# Antibody variants against a Rickettsia SSB domain

The surface this antibody Fv covers spans several strands, a neighbouring helix and nearby loops on the SSB domain of Rickettsia prowazekii single-stranded DNA-binding protein. All structures and binding effects here are computed, not measured.

Target: LNKVILIGNVGRDPEIRTTGEGKKIINLSLATTETWKDRITSERKERTEWHRVVIFSEGLVSIVERYVTKGSKLYIEGSLQTRKWNDNSGQEKYTTEVVLQNFNSQL

Starting design: VH: QVQLVQSGAEVKKPGASVKVSCKAFGYDDYISFIHWVRQAPGQGLEWVGWILTLSNPTNYAQKFQGRVTMTRDTSISTAYMELSRLRSDDTAVYYCARAVPITLALIIWGQGTMVTVSS VL: DIQMTQSPSSVSASVGDRVTIACRASESIRFGVNWYQQRPGKAPQLLIYAVDFLQSGVPSRFSGSGSGTDFTLTINSLQPEDFATYYCQQSSIQTSTFGGGTKLEIK

The two are predicted to dock like this:
Amino acid sequence: LNKVILIGNVGRDPEIRTTGEGKKIINLSLATTETWKDRITSERKERTEWHRVVIFSEGLVSIVERYVTKGSKLYIEGSLQTRKWNDNSGQEKYTTEVVLQNFNSQL
Amino acid sequence: QVQLVQSGAEVKKPGASVKVSCKAFGYDDYISFIHWVRQAPGQGLEWVGWILTLSNPTNYAQKFQGRVTMTRDTSISTAYMELSRLRSDDTAVYYCARAVPITLALIIWGQGTMVTVSS
Amino acid sequence: DIQMTQSPSSVSASVGDRVTIACRASESIRFGVNWYQQRPGKAPQLLIYAVDFLQSGVPSRFSGSGSGTDFTLTINSLQPEDFATYYCQQSSIQTSTFGGGTKLEIK
């Protein structure tokens, strides 16, 4: 099982790209914030994690392109994928993304 | 493919509680994001709240705060809605439905559970 | 809370007619509305999501339009199976609100 569920806020306007095959893909930066009360001090604490989200689903791409902007609060379901790439100095790098691809078959 | 199957009809007295179950069947689809919606006889649809099945965050309509509890058992792919201190105006069909990402449209609905509250 | 006002509350029509159902939100809606059909004794079924995207398996005689606060569902060339009650819905992470419904009856 490889399933990721996030509720968070879009950090900047979605980046829309076109593949060599002419299909649109969307990159999102999604922030999730946890808050809790410190057991000892009673202070409110907060931690923000940033997630790279990639949308391949044509239906979702169309909706995001039309309606999603910086600050939009989204519920997403996707899977983790890690891709390897080389930086300008030839060093191997790994990027983990949350990918939305297969859900479209149920919409 | 995916089906949501709800527990059977219930008859309750005022002041009692009811717990309705919603079980997912199909491919590997856990009860990831379940909304509960009710419909009184001859009336429209009324949102009750939602639950996420991977953690336990819930969100309830203000009308139901303090009386509704939504839970889950992921080992059997089942979501629950419990409504306490029942009154006659809680008589309704209660639906569970799966929300999709982004638009939150309710794509898959259970068959509904009739809950009748009468003395 | 966002309020959803549907009109008309009922409409009588004949097979082959064109019917338009209106839905108005009390404030602007980012993702627009979703539309559901409910036949007597049955659970609702999704017809249209995000204003004008047809759910898989829904006949092309159904269409949606609108923006901001004003949305419509249009059924071209009514069929006997289209006589049902129709609901609009706004949905956000915080809340979900249904319109009051429009009952479509055979004339």
């Amino acid at each position: 099982l490889n399933k990721v569920i996030l509720i968070g806020n879009v950090g900047r306007d979605p980046e829309i790209r076109t593949t060599g095959e002419g299909k649109k893909i969307i990159n999102l930066s999604l922030a999730t914030t946890e808050t809790w009360k410190d057991r000892i001090t009673s202070e409110r604490k907060e931690r923000t994690e940033w997630h790279r989200v990639v949308i391949f689903s044509e239906g979702l791409v169309s909706i995001v392109e039309r309606y999603v902007t910086k600050g939009s609060k989204l519920y997403i379901e996707g899977s983790l994928q890690t891709r390897k790439w080389n930086d300008n100095s030839g060093q191997e790098k790994y990027t983990t993304e949350v990918v939305l691809q297969n859900f479209n078959s149920q919409l | 493919q995916v089906q949501l199957v709800q527990s059977g009809a219930e008859v309750k007295k005022p002041g009692a509680s009811v717990k309705v179950s919603c079980k997912a069947f199909g491919y590997d689809d856990y009860i990831s994001f379940i909304h509960w919606v009710r419909q009184a006889p001859g009336q429209g649809l009324e949102w009750v709240g939602w639950i996420l099945t991977l953690s336990n965050p819930t969100n309830y309509a203000q009308k139901f705060q303090g009386r509704v509890t939504m839970t889950r058992d992921t080992s059997i792919s089942t979501a629950y809605m419990e409504l306490s201190r029942l009154r006659s105006d809680d008589t309704a069909v209660y639906y569970c439905a799966r929300a999709v990402p982004i638009t939150l449209a309710l794509i898959i609905w259970g068959q509904g559970t009739m809950v009748t509250v009468s003395s | 809370d966002i309020q959803m006002t549907q009109s008309p509350s009922s409409v009588s029509a004949s097979v082959g007619d064109r019917v338009t159902i209106a839905c108005r939100a009390s404030e602007s809606i980012r993702f627009g509305v979703n539309w559901y059909q409910q036949r007597p004794g049955k659970a609702p079924q999704l017809l249209i999501y995000a204003v004008d995207f047809l759910q898989s398996g829904v006949p092309s005689r159904f269409s949606g339009s609108g923006s901001g606060t004003d949305f419509t569902l249009t059924i071209n060339s009514l069929q006997p199976e289209d006589f049902a009650t129709y609901y609009c819905q706004q949905s956000s992470i915080q809340t979900s609100t249904f319109g009051g419904g429009t009952k479509l009856e055979i004339k």

H: and L: mark the binder's heavy and light chains, each numbered sequentially; unprefixed residues are the target's. Each round modifies the reference, the best design so far.

## Round 1

L:Phe31 touches Ile63, Tyr67, Val68 and Leu74; L:Ala50 grazes the helix; L:Phe53 covers Ser62, Ile63 and Arg66. True or false: L:F31P + L:A50M + L:F53V would boost predicted affinity?

Result: False; predicted affinity goes down. L:Met50 reaches Ile63 and Tyr67, but L:Pro31 keeps only Tyr67, L:Val53 keeps only Ile63, and the pose shifts. Losing two aromatic rings probably outweighs the added methionine.

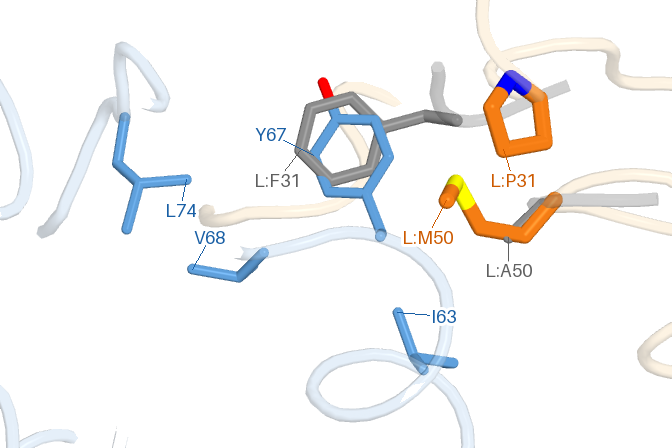
L:F31P + L:A50M near Ile63, Tyr67, Val68 and Leu74, with old side chains gray, new ones orange and target residues blue. Here and below, any dashes link polar atoms that lie close in one sampled model; the text goes by what most predictions agree on, which may be fewer bonds.

## Round 2

H:Arg98 salt-bridges Glu77 and touches Phe103, close to Lys3; L:Ser56 brushes Leu107. Is the design a worse predicted binder after H:R98D + L:S56L?

Result: Yes, modelled binding is worse. Neither new residue holds a steady contact. Aspartate removes the salt bridge and may repel Glu77.

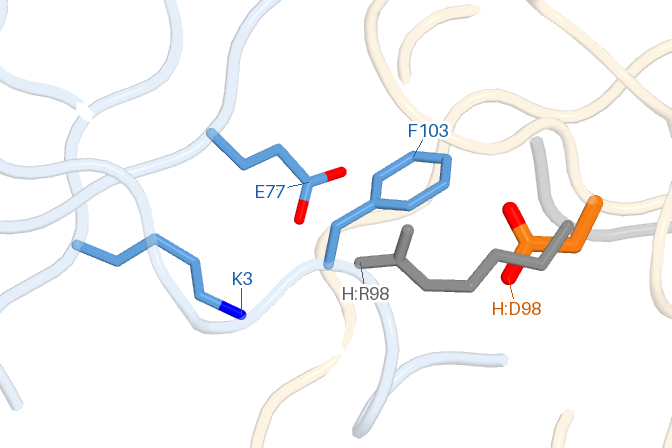
H:R98D with Lys3, Glu77 and Phe103.

## Round 3

H:Leu52 rests against Ile7 and Tyr75, while L:Asp52 salt-bridges Arg66. What would you expect from H:L52Y + L:D52K?

Result: Expect much weaker binding. H:Tyr52 meets Ile5 instead, and L:Lys52 puts a positive charge beside Arg66. Repulsion and the bulkier ring could both contribute.

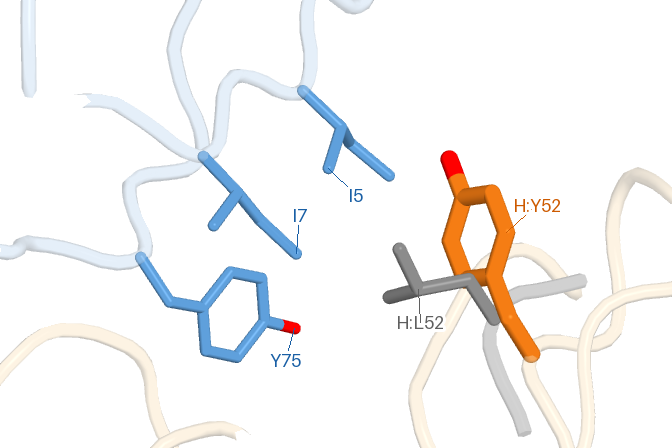
H:L52Y with Ile5, Ile7 and Tyr75.

## Round 4

H:Leu52 and L:Ile93 both touch Ile7 and Tyr75, the latter also Lys73; L:Phe53 lies along the helix. What would you anticipate from H:L52I + L:F53Y + L:I93L?

Result: A predicted improvement, making this the reference. H:Ile52 adds Ile5, L:Leu93 loses Ile7, and L:Tyr53 keeps the ring's packing while hydrogen-bonding to Ser62 and Arg66. The hydroxyl plausibly helps, though no change is tested alone.

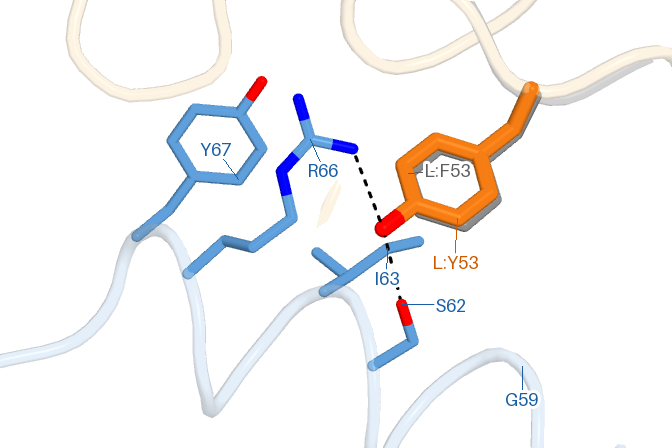
L:F53Y with Ser62, Ile63 and Arg66.

## Round 5

Neither H:Asp28 nor L:Val33 contacts the target consistently. For H:D28T + L:V33L, which way does predicted binding move, if at all?

Result: Slightly upward in the model, and this becomes the reference. Neither replacement makes steady contact. H:Ile102 gains Ile76 while other packing is lost, so the contacts offer no clear explanation.

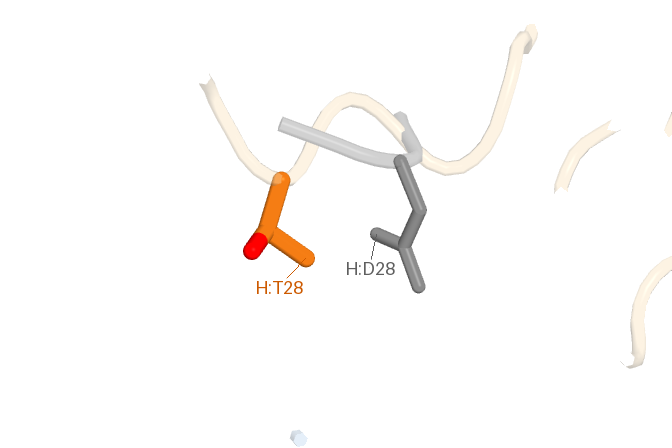
H:D28T, with the old binder overlaid on the new pose and no target residue near enough to draw.

## Round 6

H:Arg98 pairs with Glu77; L:Arg30 and L:Phe31 touch Tyr67, the latter also Ile63. True or false: H:R98M + L:R30N + L:F31L would raise computed affinity?

Result: False; computed affinity dips slightly. H:Met98 only grazes Phe103 and Leu107, L:Leu31 retains Tyr67, and L:Asn30 hydrogen-bonds to Tyr67's backbone. That bond and new Leu107 contacts elsewhere may partly offset the lost salt bridge.

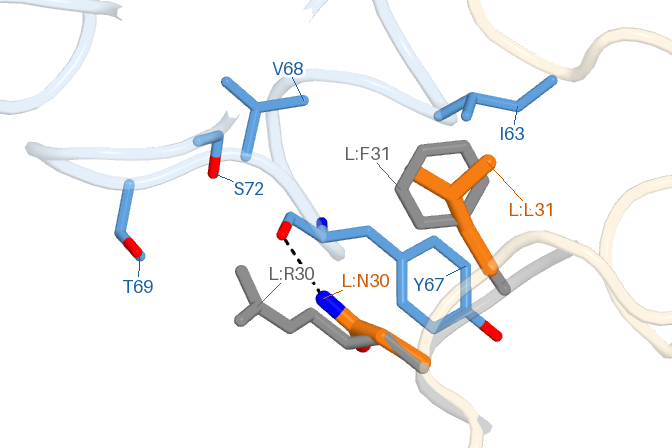
L:R30N + L:F31L with Ile63, Tyr67 and Thr69.

## Round 7

H:Asp29 brushes Lys3; H:Ser32 skims Lys3, Ile5, Tyr75 and Glu77; L:Tyr53 hydrogen-bonds to Ser62 and Arg66. Is predicted binding worse after H:D29S + H:S32G + L:Y53F?

Result: No, the prediction is about the same, and the reference stays. H:Ser29 has no steady contact, H:Gly32 grazes Glu77, and L:Phe53 packs without hydrogen bonds. New bonds from H:Tyr27 to the target's terminal backbone may compensate.

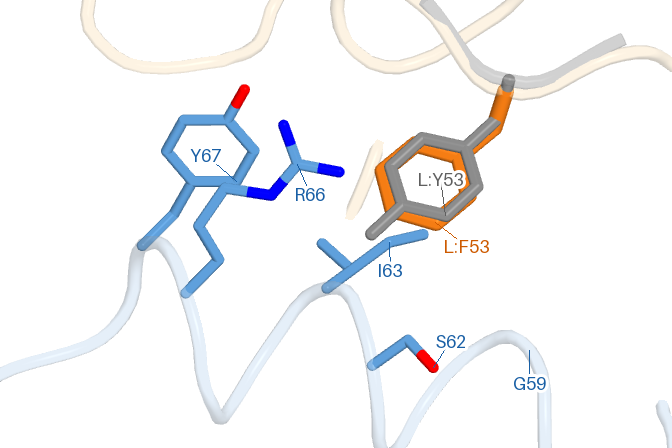
L:Y53F with Ser62, Ile63 and Arg66.

## Round 8

H:Ser32 skims the strands, H:Val100 touches Phe103, and L:Arg30 leans on Tyr67. What would you expect from H:S32G + H:V100A + L:R30G?

Result: Expect roughly unchanged binding; the reference stays. H:Gly32 brushes Tyr75 and Glu77, H:Ala100 still reaches Phe103, and L:Gly30 loses Tyr67. Small gains and losses may cancel.

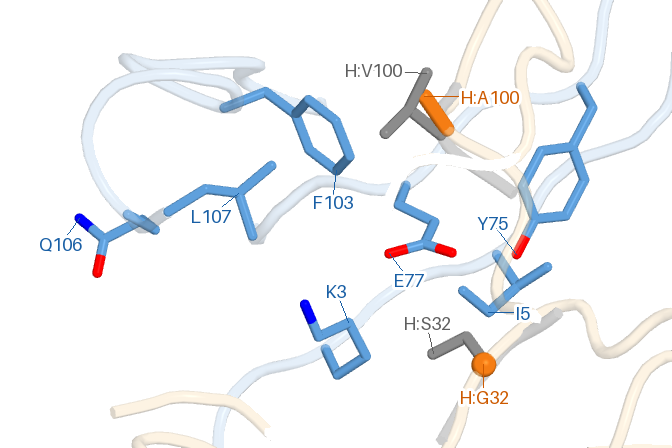
H:V100A + H:S32G with Tyr75, Glu77 and Phe103.

## Round 9

H:Leu54 touches Ile5, and L:Asp52 pairs with Arg66. If you tried H:L54I + L:D52Y, what would you anticipate?

Result: A predicted decline. H:Ile54 keeps Ile5. L:Tyr52 lies against Arg66 and hydrogen-bonds to it, while L:Tyr53 loses that arginine. A neutral ring seems a poor substitute for the charge pair.

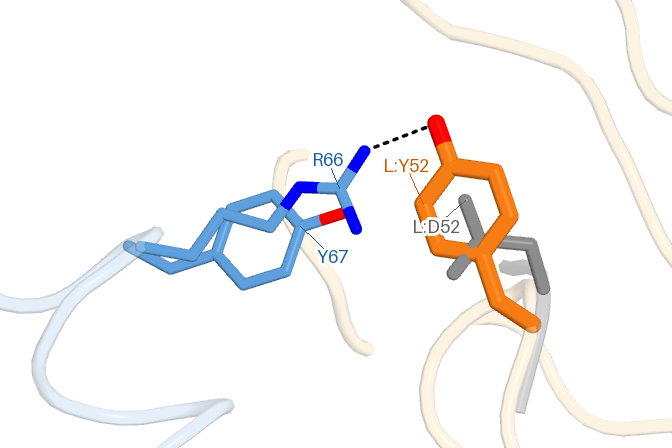
L:D52Y with Arg66 and Tyr67.

## Round 10

H:Tyr27 and H:Ile107 lack steady contacts; L:Tyr53 engages Ser62, Ile63 and Arg66. For H:Y27F + H:I107Q + L:Y53I, what is the direction of any predicted change?

Result: Downward: modelled binding deteriorates. H:Phe27 remains unengaged and H:Gln107 hydrogen-bonds to Asn104, but L:Ile53 holds only Ile63. Reduced coverage of the helix is the likely cost.

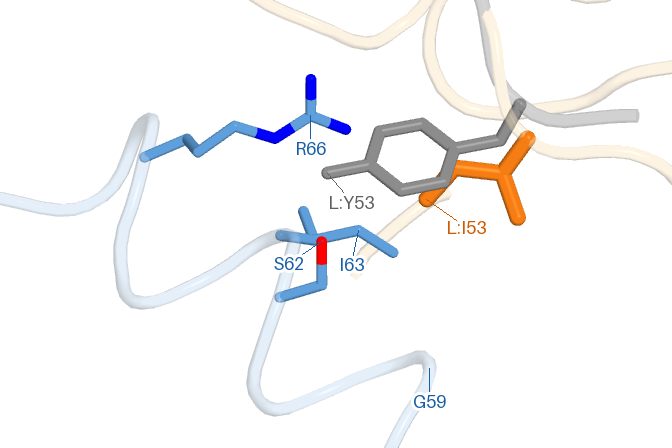
L:Y53I with Gly59, Ser62, Ile63 and Arg66.

## Round 11

H:Phe33 sits against Tyr75, and L:Phe31 against Ile63 and Tyr67. True or false: H:F33M + L:F31Y would boost predicted affinity?

Result: False; predicted affinity stays level, and the reference is kept. H:Met33 touches Tyr75 and adds a backbone hydrogen bond to it, while L:Tyr31 keeps Tyr67 but loses Ile63. These effects may balance.

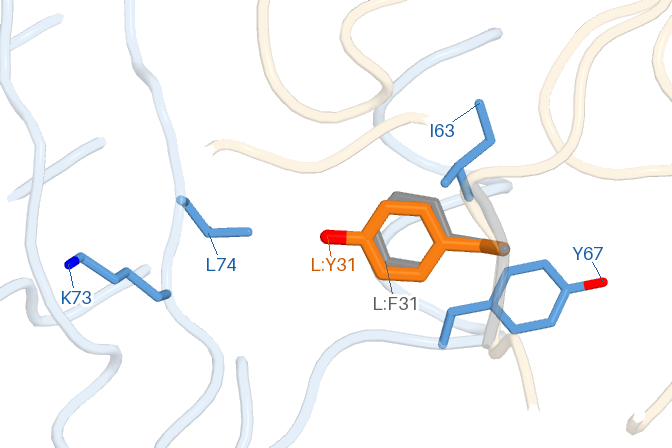
L:F31Y with Ile63, Tyr67, Lys73 and Leu74.

## Round 12

H:Ile52 touches Tyr75, H:Val100 meets Phe103, and L:Tyr53 hydrogen-bonds to the helix. Does H:I52M + H:V100Y + L:Y53L make a worse predicted binder than the reference?

Result: Yes, it is computed to bind worse. H:Met52 moves to Ile7, and H:Tyr100 hydrogen-bonds to the Phe103 and Asn104 backbone. L:Leu53 touches Gly59 and Ile63 but loses Ser62 and Arg66, again suggesting that a ring matters here.

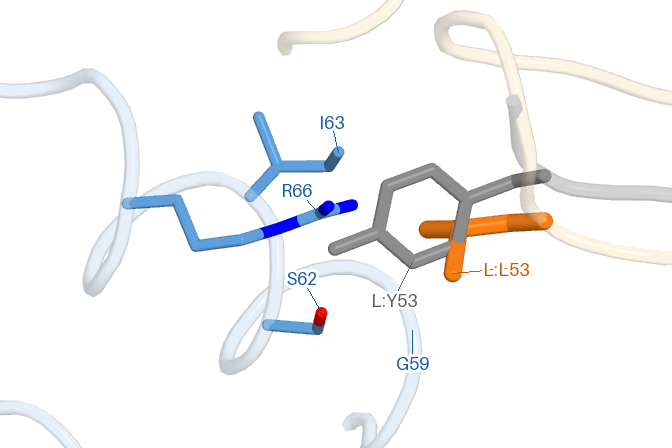
L:Y53L with Gly59, Ser62, Ile63 and Arg66.

## Round 13

H:Ser32 grazes the strands, L:Arg30 touches Tyr67, and L:Tyr53 bonds to Ser62 and Arg66. What would you expect from H:S32G + L:R30G + L:Y53F?

Result: Expect weaker binding. H:Gly32 makes only glancing contact, L:Gly30 loses Tyr67, and L:Phe53 lacks both hydrogen bonds. Each change is tolerated in round 7 or 8, so the two light-chain losses may add up, or their earlier partners may mask a cost.

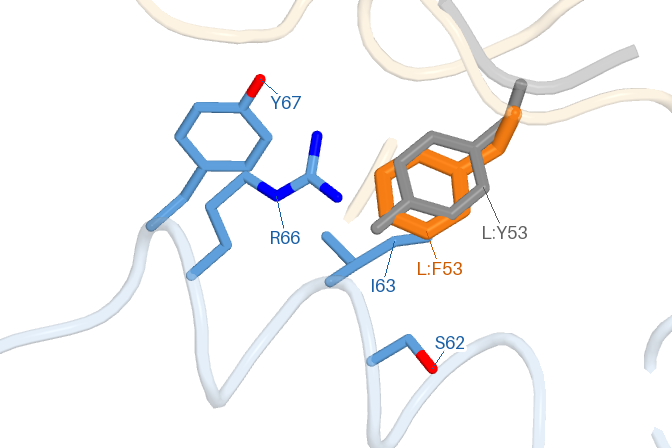
L:Y53F with Ser62, Ile63, Arg66 and Tyr67.

## Round 14

H:Ser32 skims the strands, H:Phe33 touches Tyr75, and H:Val100 meets Phe103. What would you anticipate from H:S32G + H:F33M + H:V100A?

Result: A predicted improvement, and a new reference. H:Gly32 and H:Ala100 make only light contact, while H:Met33 lies against Tyr75 and forms a backbone hydrogen bond to it. Nearby, H:Ile31 gains a backbone bond to Lys3. Smaller or more flexible residues may let the loops settle. These changes bring no predicted gain in rounds 8 and 11, so they may act jointly or be offset there by the light-chain changes.

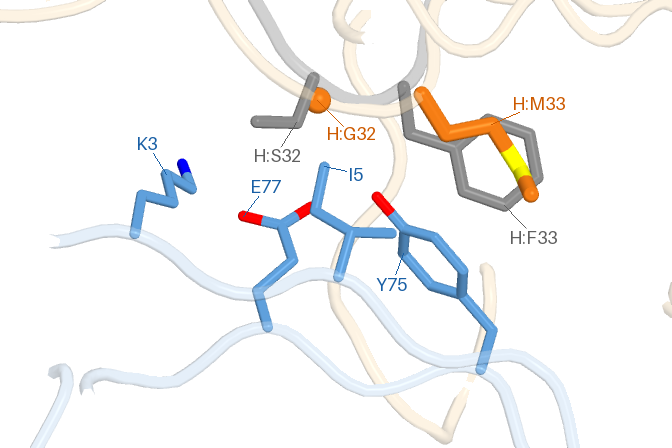
H:S32G + H:F33M with Lys3, Ile5, Tyr75 and Glu77.

## The design and its target

Round 14 gives the best design, predicted to bind far better than the start, with a confidently modelled interface. It carries H:D28T + H:S32G + H:F33M + H:L52I + H:V100A + L:V33L + L:F53Y + L:I93L.

Final design: VH: QVQLVQSGAEVKKPGASVKVSCKAFGYTDYIGMIHWVRQAPGQGLEWVGWIITLSNPTNYAQKFQGRVTMTRDTSISTAYMELSRLRSDDTAVYYCARAAPITLALIIWGQGTMVTVSS VL: DIQMTQSPSSVSASVGDRVTIACRASESIRFGLNWYQQRPGKAPQLLIYAVDYLQSGVPSRFSGSGSGTDFTLTINSLQPEDFATYYCQQSSLQTSTFGGGTKLEIK

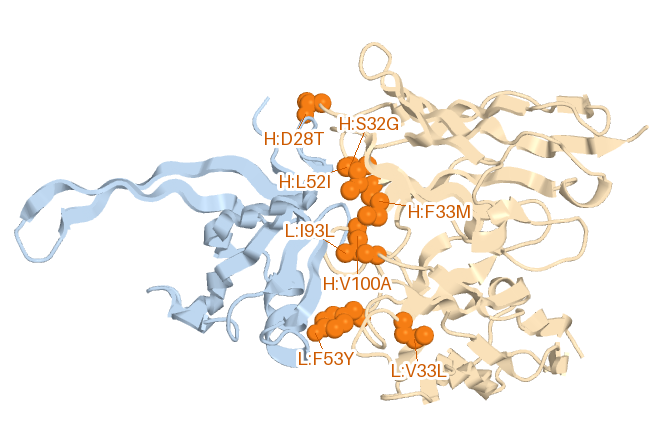
The whole final complex, with the target pale blue, the binder pale orange and side chains that differ from the start as orange spheres.

On the strands, the predictions favor hydrophobic side chains over Ile5, Ile7 and Tyr75, supplied by H:Met33, H:Ile52, H:Leu54, H:Pro101, H:Leu104 and L:Leu93. H:Met33 and H:Ile102 add backbone hydrogen bonds to Tyr75. Along the helix, they favor aromatic rings at L:31 and L:53, preferably tyrosine at L:53 to hydrogen-bond with Ser62 and Arg66. They also favor two charge pairs: H:Arg98 with Glu77, and L:Asp52 with Arg66.

Although changes are only tested in groups, the predictions argue against removing or reversing those charges, placing a bulky ring at H:52, using an aliphatic residue at L:53, or losing the L:Arg30 side chain and the L:Tyr53 hydroxyl together.